The starting design was an antibody Fv modelled against a DUF1643 domain-containing protein from Enterococcus. It sat on a surface made largely of loops, with its heavy chain supplying most of the interface. All structures and binding effects described here were computed, not measured.

Target sequence: MIEKKLEIVKTEIWRDSETRTHRYVFRREWESAKKDEKTGPLAVVITIRPSDIEPFTTDLTLFLIEQNIRKLGNYSGFLAVNLFSSTELTTASSYASKGTDENTMETLSTALSQKGVKTIIFAVGSVINSNTTAIEQTKTIYNLLNAKQKKMTKVLTDPNTGSWSHPLNPTCRKSWKLADIDPQLFEQLLPE

Starting design: VH: EVQLVESGAEVKKPGSSVKVSCMASGGSVSDNLTSWVRQAPGQGLEWMGGIIEKSPIENYAQKFQGRVTITADASTSTVYMELSSLRSEDTAVYYCARDGNFRSSDFYNLALAVWGQGTTVTVSS VL: QSALTQPASLSGSPGQSITISCSGSSSDFGNFFEISWYQQHPGKAPKLIIYDDSKRPSGVSDRLSGSKSGTTASLTISGLQAEDEADYYCSSLSHDTYYVFGGGTKLTVL

A model of the two together, with the target as the first chain:
Amino acid sequence: MIEKKLEIVKTEIWRDSETRTHRYVFRREWESAKKDEKTGPLAVVITIRPSDIEPFTTDLTLFLIEQNIRKLGNYSGFLAVNLFSSTELTTASSYASKGTDENTMETLSTALSQKGVKTIIFAVGSVINSNTTAIEQTKTIYNLLNAKQKKMTKVLTDPNTGSWSHPLNPTCRKSWKLADIDPQLFEQLLPE
Amino acid sequence: EVQLVESGAEVKKPGSSVKVSCMASGGSVSDNLTSWVRQAPGQGLEWMGGIIEKSPIENYAQKFQGRVTITADASTSTVYMELSSLRSEDTAVYYCARDGNFRSSDFYNLALAVWGQGTTVTVSS
Amino acid sequence: QSALTQPASLSGSPGQSITISCSGSSSDFGNFFEISWYQQHPGKAPKLIIYDDSKRPSGVSDRLSGSKSGTTASLTISGLQAEDEADYYCSSLSHDTYYVFGGGTKLTVL
């Protein structure tokens, strides 16, 4: 016996139009079976930076995000966004000088407010423990959230240690464990 | 169809350092976990450490902590391993290895699907 | 020390089946991820032959099969041939090191 299934997937990207060196959002939705259903529920997933790849293709990070959002089973799509929007970063030392442009924060705020968003997942990994620029950017994004959005926040964690993790982290590639964000943790991140 | 090409063989004196390179050709792979695995003559495989440039994650086996440094240059698709304070026991073949191509679901599970040819490092006076 | 234990050597005759075991201690094994297996011929780099406990990469013979039960993984090679003579390593991902290799098994085909 052979089973055939059909799925329609919509992909949308947001990038700067002039140089195409910043990608702000990668949005992907799998179509609902019911024609009356509205968009959602969607997850916003915040990682560190995009790859320099063709606009509608996926890298390993985006592949792992999609697979794991599908495995959670509560979503009809996701928006992948980043601490830093530049596709030209090759080391962490350039985050401060080259990581963002004039559109980065506006597009982040717009993505977080998209209709159907029900969960906001911080998946920024261990850089939160060691990189001052990434810590400041993470705090800035969290402080943009209104009270409703803060109630939607989760963090991707390492299943063995509970530490903040990233989709590429080996322990997170096949399954995700999400935890609530401890508000006191943000107060204990970098002084200033 | 990614290939890993390592730098050539090295002969070193005790107390010195060696830096081996591993270049990925046939695509951009900054998302991949690149590992260094060594094999002393007649011995088994020994994982030394690995790096995921994009995340970034660096992790080292406890045995090598403090002596090994793994770095990456995403603009040239090259990963480096530097081992310091060399001893005769560090004589080995040094392999770089990478998890597989994510476009094949067979390899996204972090098995070391792609291996370099190996770099022989000989430490002798 | 390796957290994964393999027999140091095994031998078999052409046409036989052989099984190579890979065991973890109960204190270490509960949080190990899926097992992979590597084949290494003399003078060559290792080659991935089994991943995710039992899956074969493209181009790997169906004479090689993997399984895992509890804290023991097994690689079975059926219909032994001369080219199966090699060293075999199991490996798993661990939280602390990303990869742990077993000590290796030298397979001789007599």

Binder residues carry H: (heavy) or L: (light) and are numbered sequentially along each chain; target residues have no prefix. CDR-H2 lay against R49 and the loop from H166 to P170, CDR-H3 reached from L60 and F63 to R173, and the light chain offered acidic side chains to K174.

Design 1 introduced H:P56V + H:D99E + H:F102K. The proline had grazed I48, S126 and V127, the aspartate had formed a salt bridge with R173, and the phenylalanine had rested on L60 and F63. Should these changes be made, the prediction ran, recognition would deteriorate sharply. No reliable pose emerged. Lysine may have suited the hydrophobic patch poorly, but its effect was not isolated.

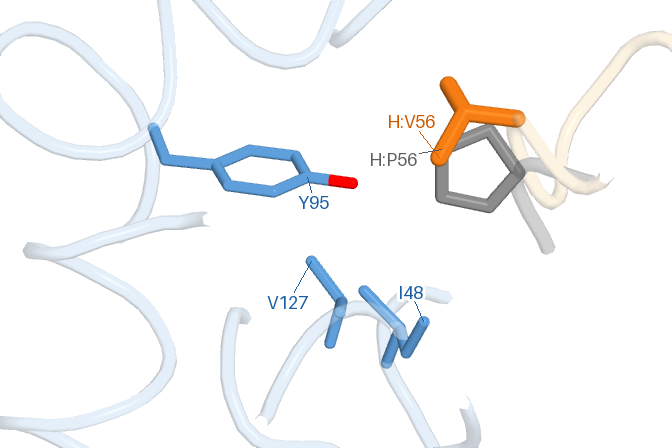
H:P56V overlaid on the earlier pose near I48, Y95 and V127, with the old side chain gray, the new one orange and target residues blue. These views use one predicted model apiece and draw its polar contacts as dashes; the text follows the consensus of the predictions, so the two can differ.

Design 2 made the single change L:L93E, at a leucine that only brushed P170. This change was predicted to weaken binding greatly. The binder could not be placed with confidence, perhaps because a carboxylate beside the proline ring would lose water without gaining a partner.

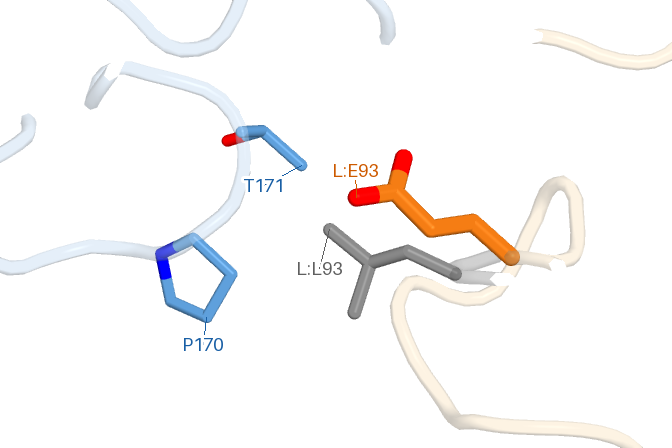
L:L93E overlaid on the earlier pose, beside P170 and T171.

Design 3 tried H:D99Q, replacing the acidic partner of R173. Computed for this change was far weaker binding, with no dependable pose. An amide can form hydrogen bonds but cannot balance an arginine's charge, so the acid probably mattered.

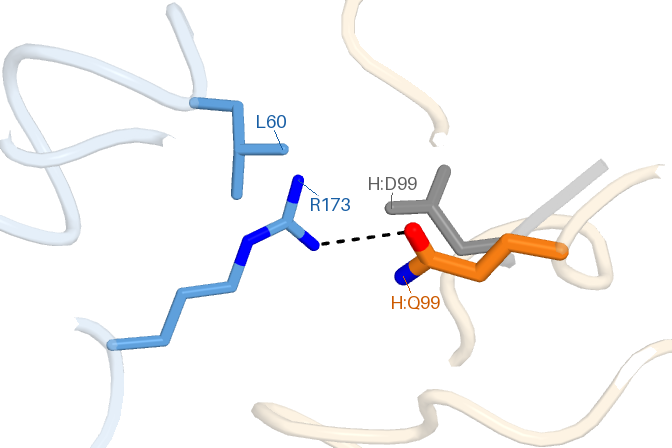
H:D99Q with L60 and R173.

Design 4 combined H:D31G + H:D99N + H:N109I. H:D31 had touched L60 and L168 near the like-charged D59, H:D99 had paired with R173, and H:N109 had no steady contact. Relative to the running best, predicted affinity was much lower. The pose was uncertain; losing the charge opposite R173 was again a plausible contributor.

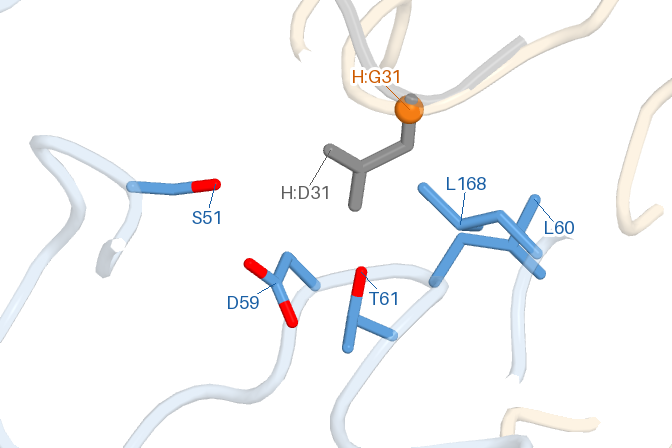
H:D31G overlaid on the earlier pose, near D59, L60 and L168.

Design 5 carried H:L33F + H:L110M. Both leucines had faced P170 and R173, the first loosely and the second snugly. With these changes, recognition was expected to deteriorate severely. No trustworthy pose was available to explain why, although a bulkier ring or a more flexible chain might have disturbed the fit.

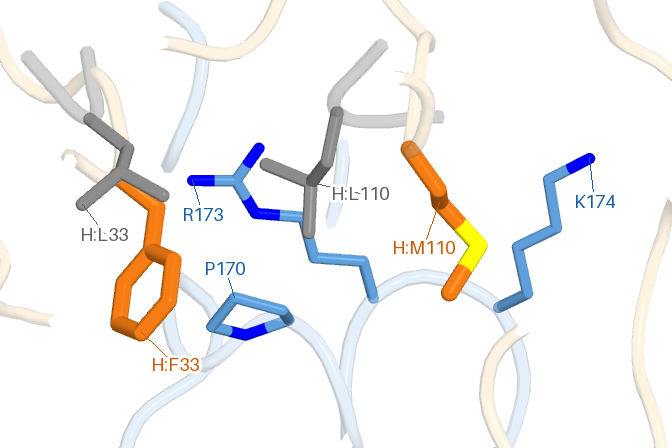
H:L110M and H:L33F with P170, R173 and K174.

Design 6 introduced H:D31E + H:K54L + H:D99E. H:D31 had lain against L60 and L168, and H:D99 had paired with R173. H:K54 had touched R49 and L168, hydrogen-bonded to S51 and formed a salt bridge with D59. Together the changes greatly strengthened predicted binding, and this became the running best.

H:E31, though still near D59, now hydrogen-bonded to T61 and to the backbone of L60 and T61. H:L54 kept the lysine's packing without its polar bonds, and H:E99 kept the salt bridge. Elsewhere, H:F107 met L60 and H:N109 bonded to R173. Glutamate's extra methylene plausibly brought the helix backbone within reach of H:E31, but no single change could be credited.

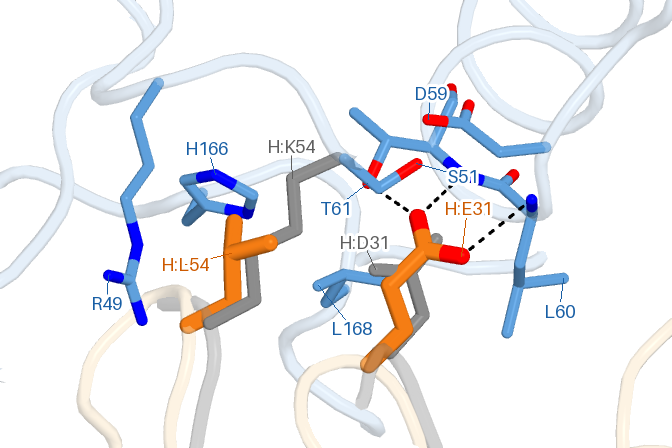
H:D31E and H:K54L among R49, S51, D59, L60, T61 and L168.

Design 7 made H:F107G, removing the ring that now rested on L60. The computed result was far weaker binding. Glycine made no steady contact, and CDR-H2 lost some packing against H166 and L168. Either the missing hydrophobic surface or a looser CDR-H3 could have unsettled the wider interface.

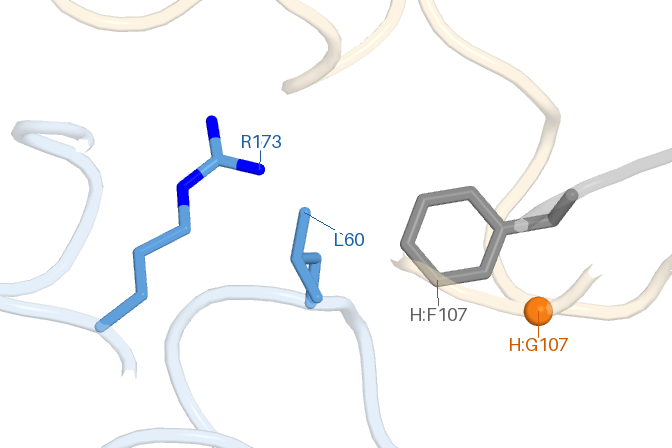
H:F107G with L60 and R173.

Design 8 combined H:E31D + H:F102L + H:L110I. The glutamate had bonded to L60 and T61, the phenylalanine had covered D59, L60 and F63, and the leucine had met P170 and R173. Against the running best, modelled affinity fell steeply. No pose was convincing. The shorter acid may have missed the helix, though either hydrophobic replacement could also have been responsible.

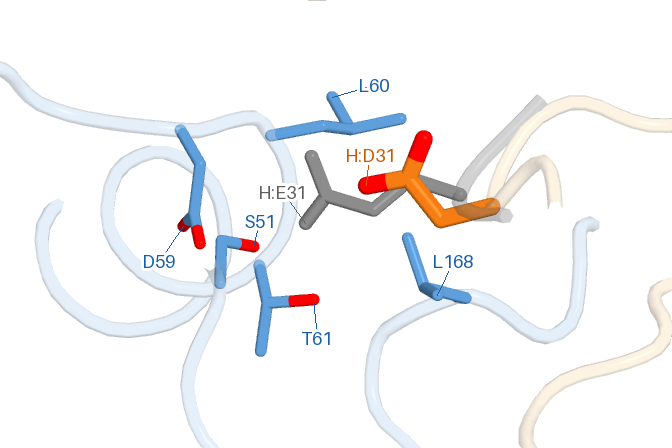
H:E31D near D59, L60, T61 and L168.

Design 9 tried H:I52L at an isoleucine lying against L168. Should this change be made, recognition was predicted to deteriorate markedly. Leucine still touched L168, and hydrogen bonds to S51 and Y95 appeared elsewhere, but H:S55 left H166 and H:I57 left N169. Isoleucine's branch near the backbone may have helped seat the whole loop.

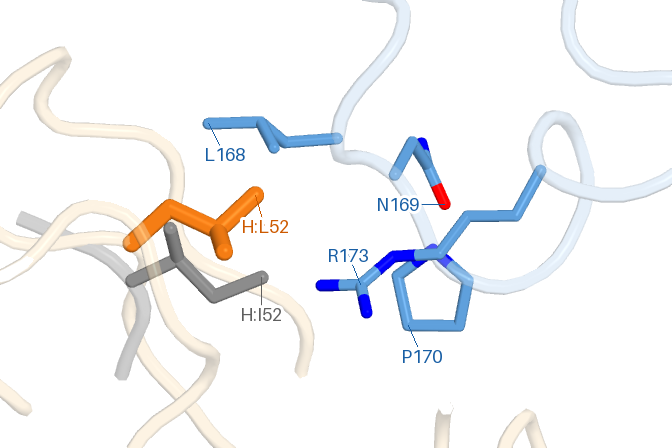
H:I52L beside L168, N169, P170 and R173.

Design 10 made H:S55A, at a serine resting on H166. This change strengthened predicted binding and was carried forward. Alanine kept the contact, while L:H95 lost a backbone hydrogen bond to N160. The contacts did not explain the gain, though shedding a hydroxyl may have made the position cheaper to bury.

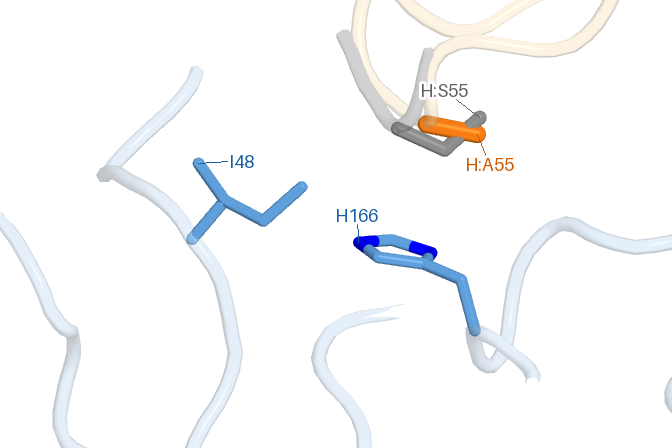
H:S55A with I48 and H166.

Design 11 paired H:I52L + L:Y98G. Both original residues had touched P170, and the isoleucine had also touched L168. Computed for the pair was much weaker binding. Neither replacement held P170, and the pose shifted: H:A55 gained backbone bonds to S126 and V127, while H:E31 lost its hold on L60. Since H:I52L had been harmful alone, the tyrosine's contribution remained unclear.

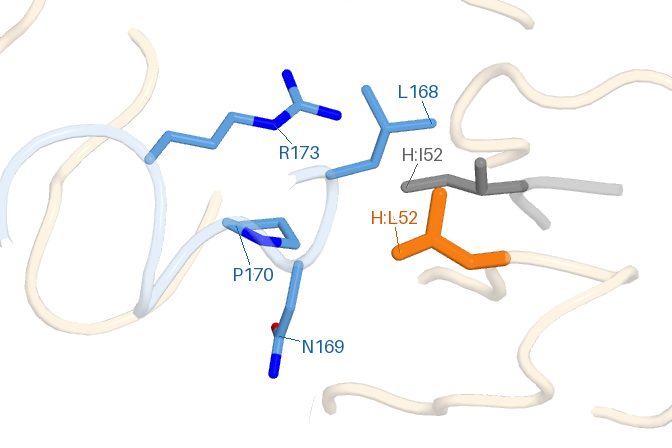
H:I52L with L168, N169, P170 and R173.

Design 12 introduced H:F102L + H:Y108L. The phenylalanine had spanned T58, D59, L60 and F63, and the tyrosine had lain on F63 and L64. Relative to the running best, predicted affinity was lowered. H:L102 had no steady partner, H:L108 met R173 and K174 instead, and the salt bridge from L:D52 to K174 disappeared. Leucines apparently covered the helix less well than broad aromatic rings.

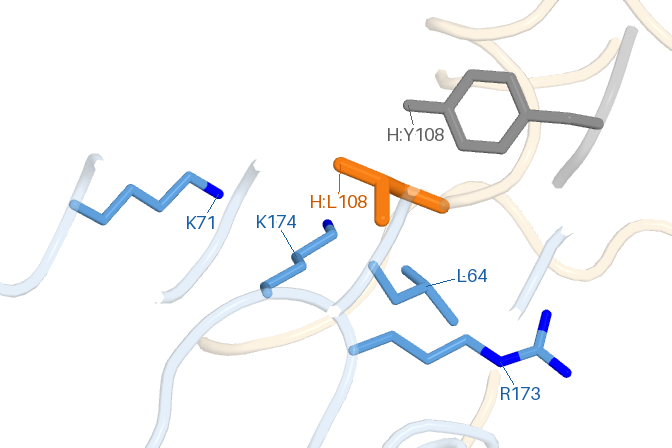
H:Y108L near L64, R173 and K174, with the old binder overlaid on the new pose.

Design 13 carried H:E31G + H:R103E. The glutamate had hydrogen-bonded to S51, L60 and T61, and the arginine to the backbone of T58. Were both changes made, recognition was expected to deteriorate greatly. Each replacement only skimmed the target. The lost hydrogen bonds were a likely cause, though the two effects could not be separated.

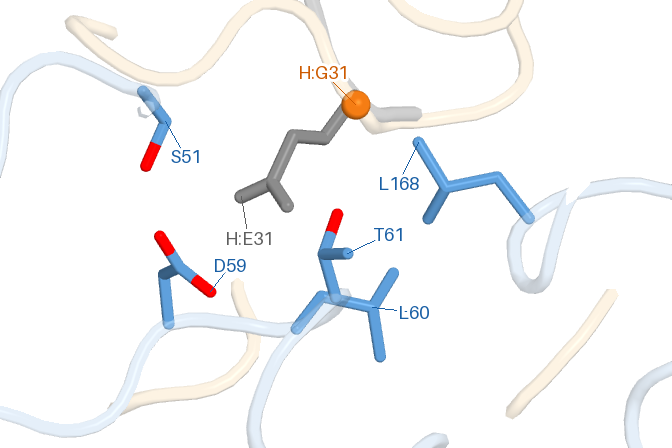
H:E31G with S51, D59, L60, T61 and L168.

Design 14 combined H:E99I + H:R103K, replacing the partners of R173 and the T58 backbone. The pair weakened modelled binding drastically. Isoleucine scarcely reached R173, lysine found no lasting contact, and the binder shifted, breaking the salt bridge from H:E53 to R49. This fitted the earlier suggestion that R173 needed an acid, without clearing the lysine.

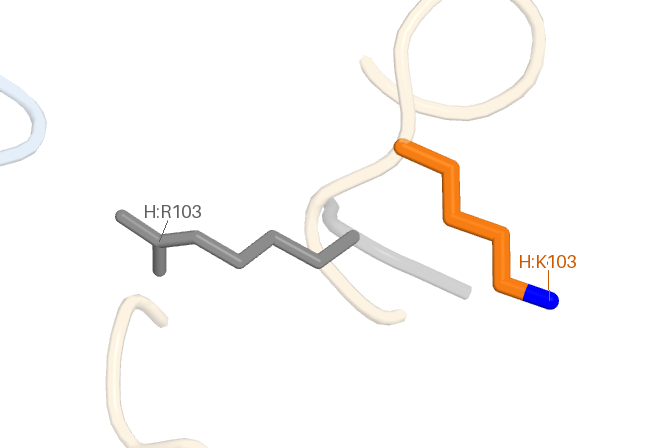
H:R103K, with the old binder overlaid on the new pose and no target residue close enough to draw.

Design 15 tried H:E99D + L:H95N. The glutamate had paired with R173, and the histidine had rested on N160. The computation gave far weaker binding. Aspartate kept the salt bridge and asparagine made a backbone hydrogen bond to N160, but L:D52 lost its bridge to K174. These modest differences did not readily explain so large a decline.

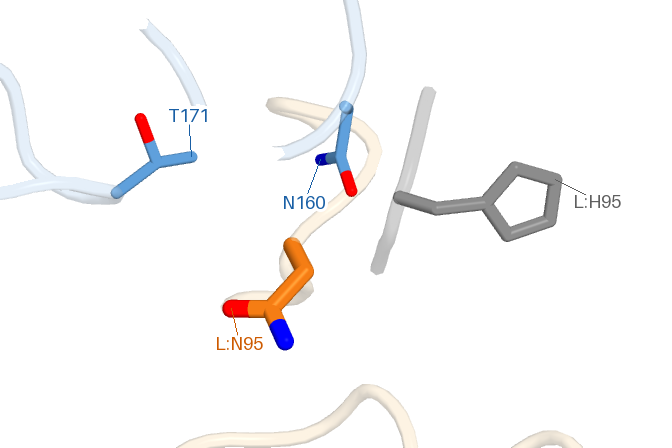
L:H95N with N160 and T171.

Design 16 introduced H:N32R + H:I52M + H:A55M. The asparagine had grazed L60, the isoleucine had met L168 and P170, and the alanine had touched H166. Compared with the running best, expected affinity was far lower. In a shifted pose, H:R32 reached L60 but lay near the like-charged R173, H:M52 kept only L168, and H:M55 added I48. H:F102 lost D59 and L60. Repulsion and crowding may both have displaced the binder.

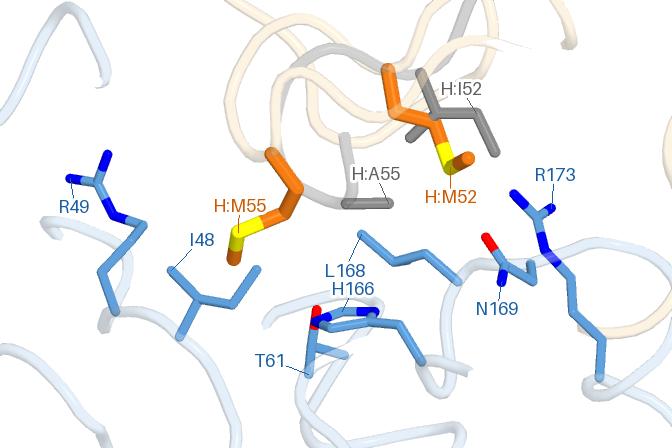
H:A55M and H:I52M near I48, H166, L168 and R173.

Design 17 paired H:P56D + H:I57Y. The proline had touched V127 and bonded through its backbone to S126; the isoleucine had rested on N169. Should both changes be made, recognition was predicted to improve, and they were kept. Aspartate preserved the proline's contacts, while tyrosine covered both N169 and P170. L:Y98 left P170, and framework residue H:A74 met T90. The ring's wider reach was a plausible benefit, although neither change was tested alone.

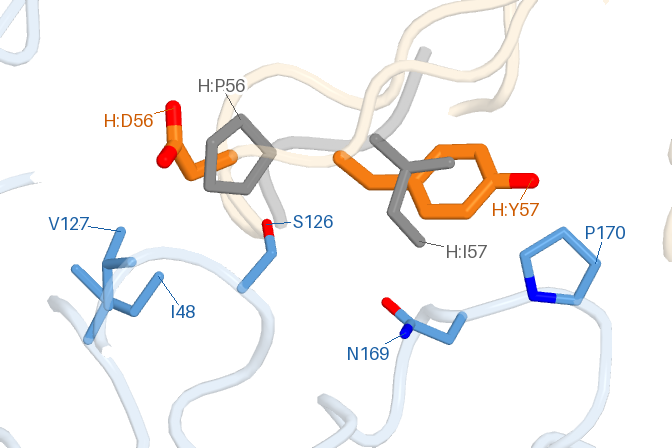
H:P56D and H:I57Y with S126, V127, N169 and P170.

Design 17 was the best overall, with a confidently modelled interface and far better predicted binding than the start. It carried H:D31E + H:K54L + H:S55A + H:P56D + H:I57Y + H:D99E.

Final design: VH: EVQLVESGAEVKKPGSSVKVSCMASGGSVSENLTSWVRQAPGQGLEWMGGIIELADYENYAQKFQGRVTITADASTSTVYMELSSLRSEDTAVYYCAREGNFRSSDFYNLALAVWGQGTTVTVSS VL: QSALTQPASLSGSPGQSITISCSGSSSDFGNFFEISWYQQHPGKAPKLIIYDDSKRPSGVSDRLSGSKSGTTASLTISGLQAEDEADYYCSSLSHDTYYVFGGGTKLTVL

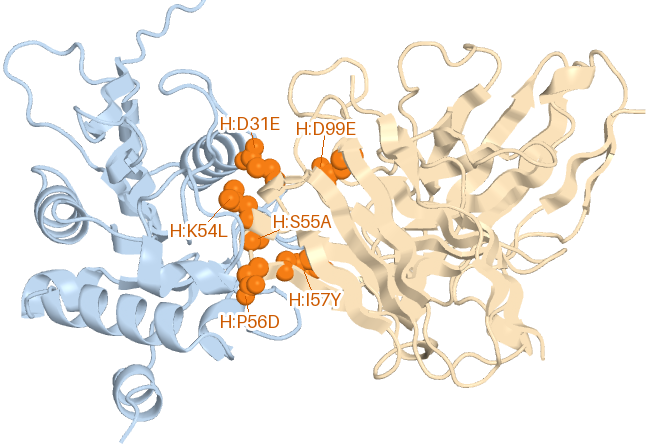
The final complex, with the target pale blue, the binder pale orange and side chains that differ from the start as orange spheres.

The predictions favored a binder that met this target's basic residues with acids: H:E99 at R173, H:E53 at R49, and L:E34 and L:D52 at K174, though only the first position was varied. Around the helix bearing L60, they favored a glutamate long enough to reach the backbone (H:E31), aromatic cover (H:F102 and H:F107) and a hydrogen-bond donor for T58 (H:R103). Along H166 to P170, they favored closely fitted, largely nonpolar side chains: branched H:I52, small H:A55, aromatic H:Y57, and the leucines H:L54, H:L110 and L:L93.

Single changes gave the clearest predicted warnings: against neutralizing the partner of R173, putting an acid beside P170, stripping the ring from H:F107, or even exchanging H:I52 for its isomer. Combined changes argued more tentatively against shortening H:E31, replacing H:F102 with a nonaromatic residue, or bringing a positive charge near R173.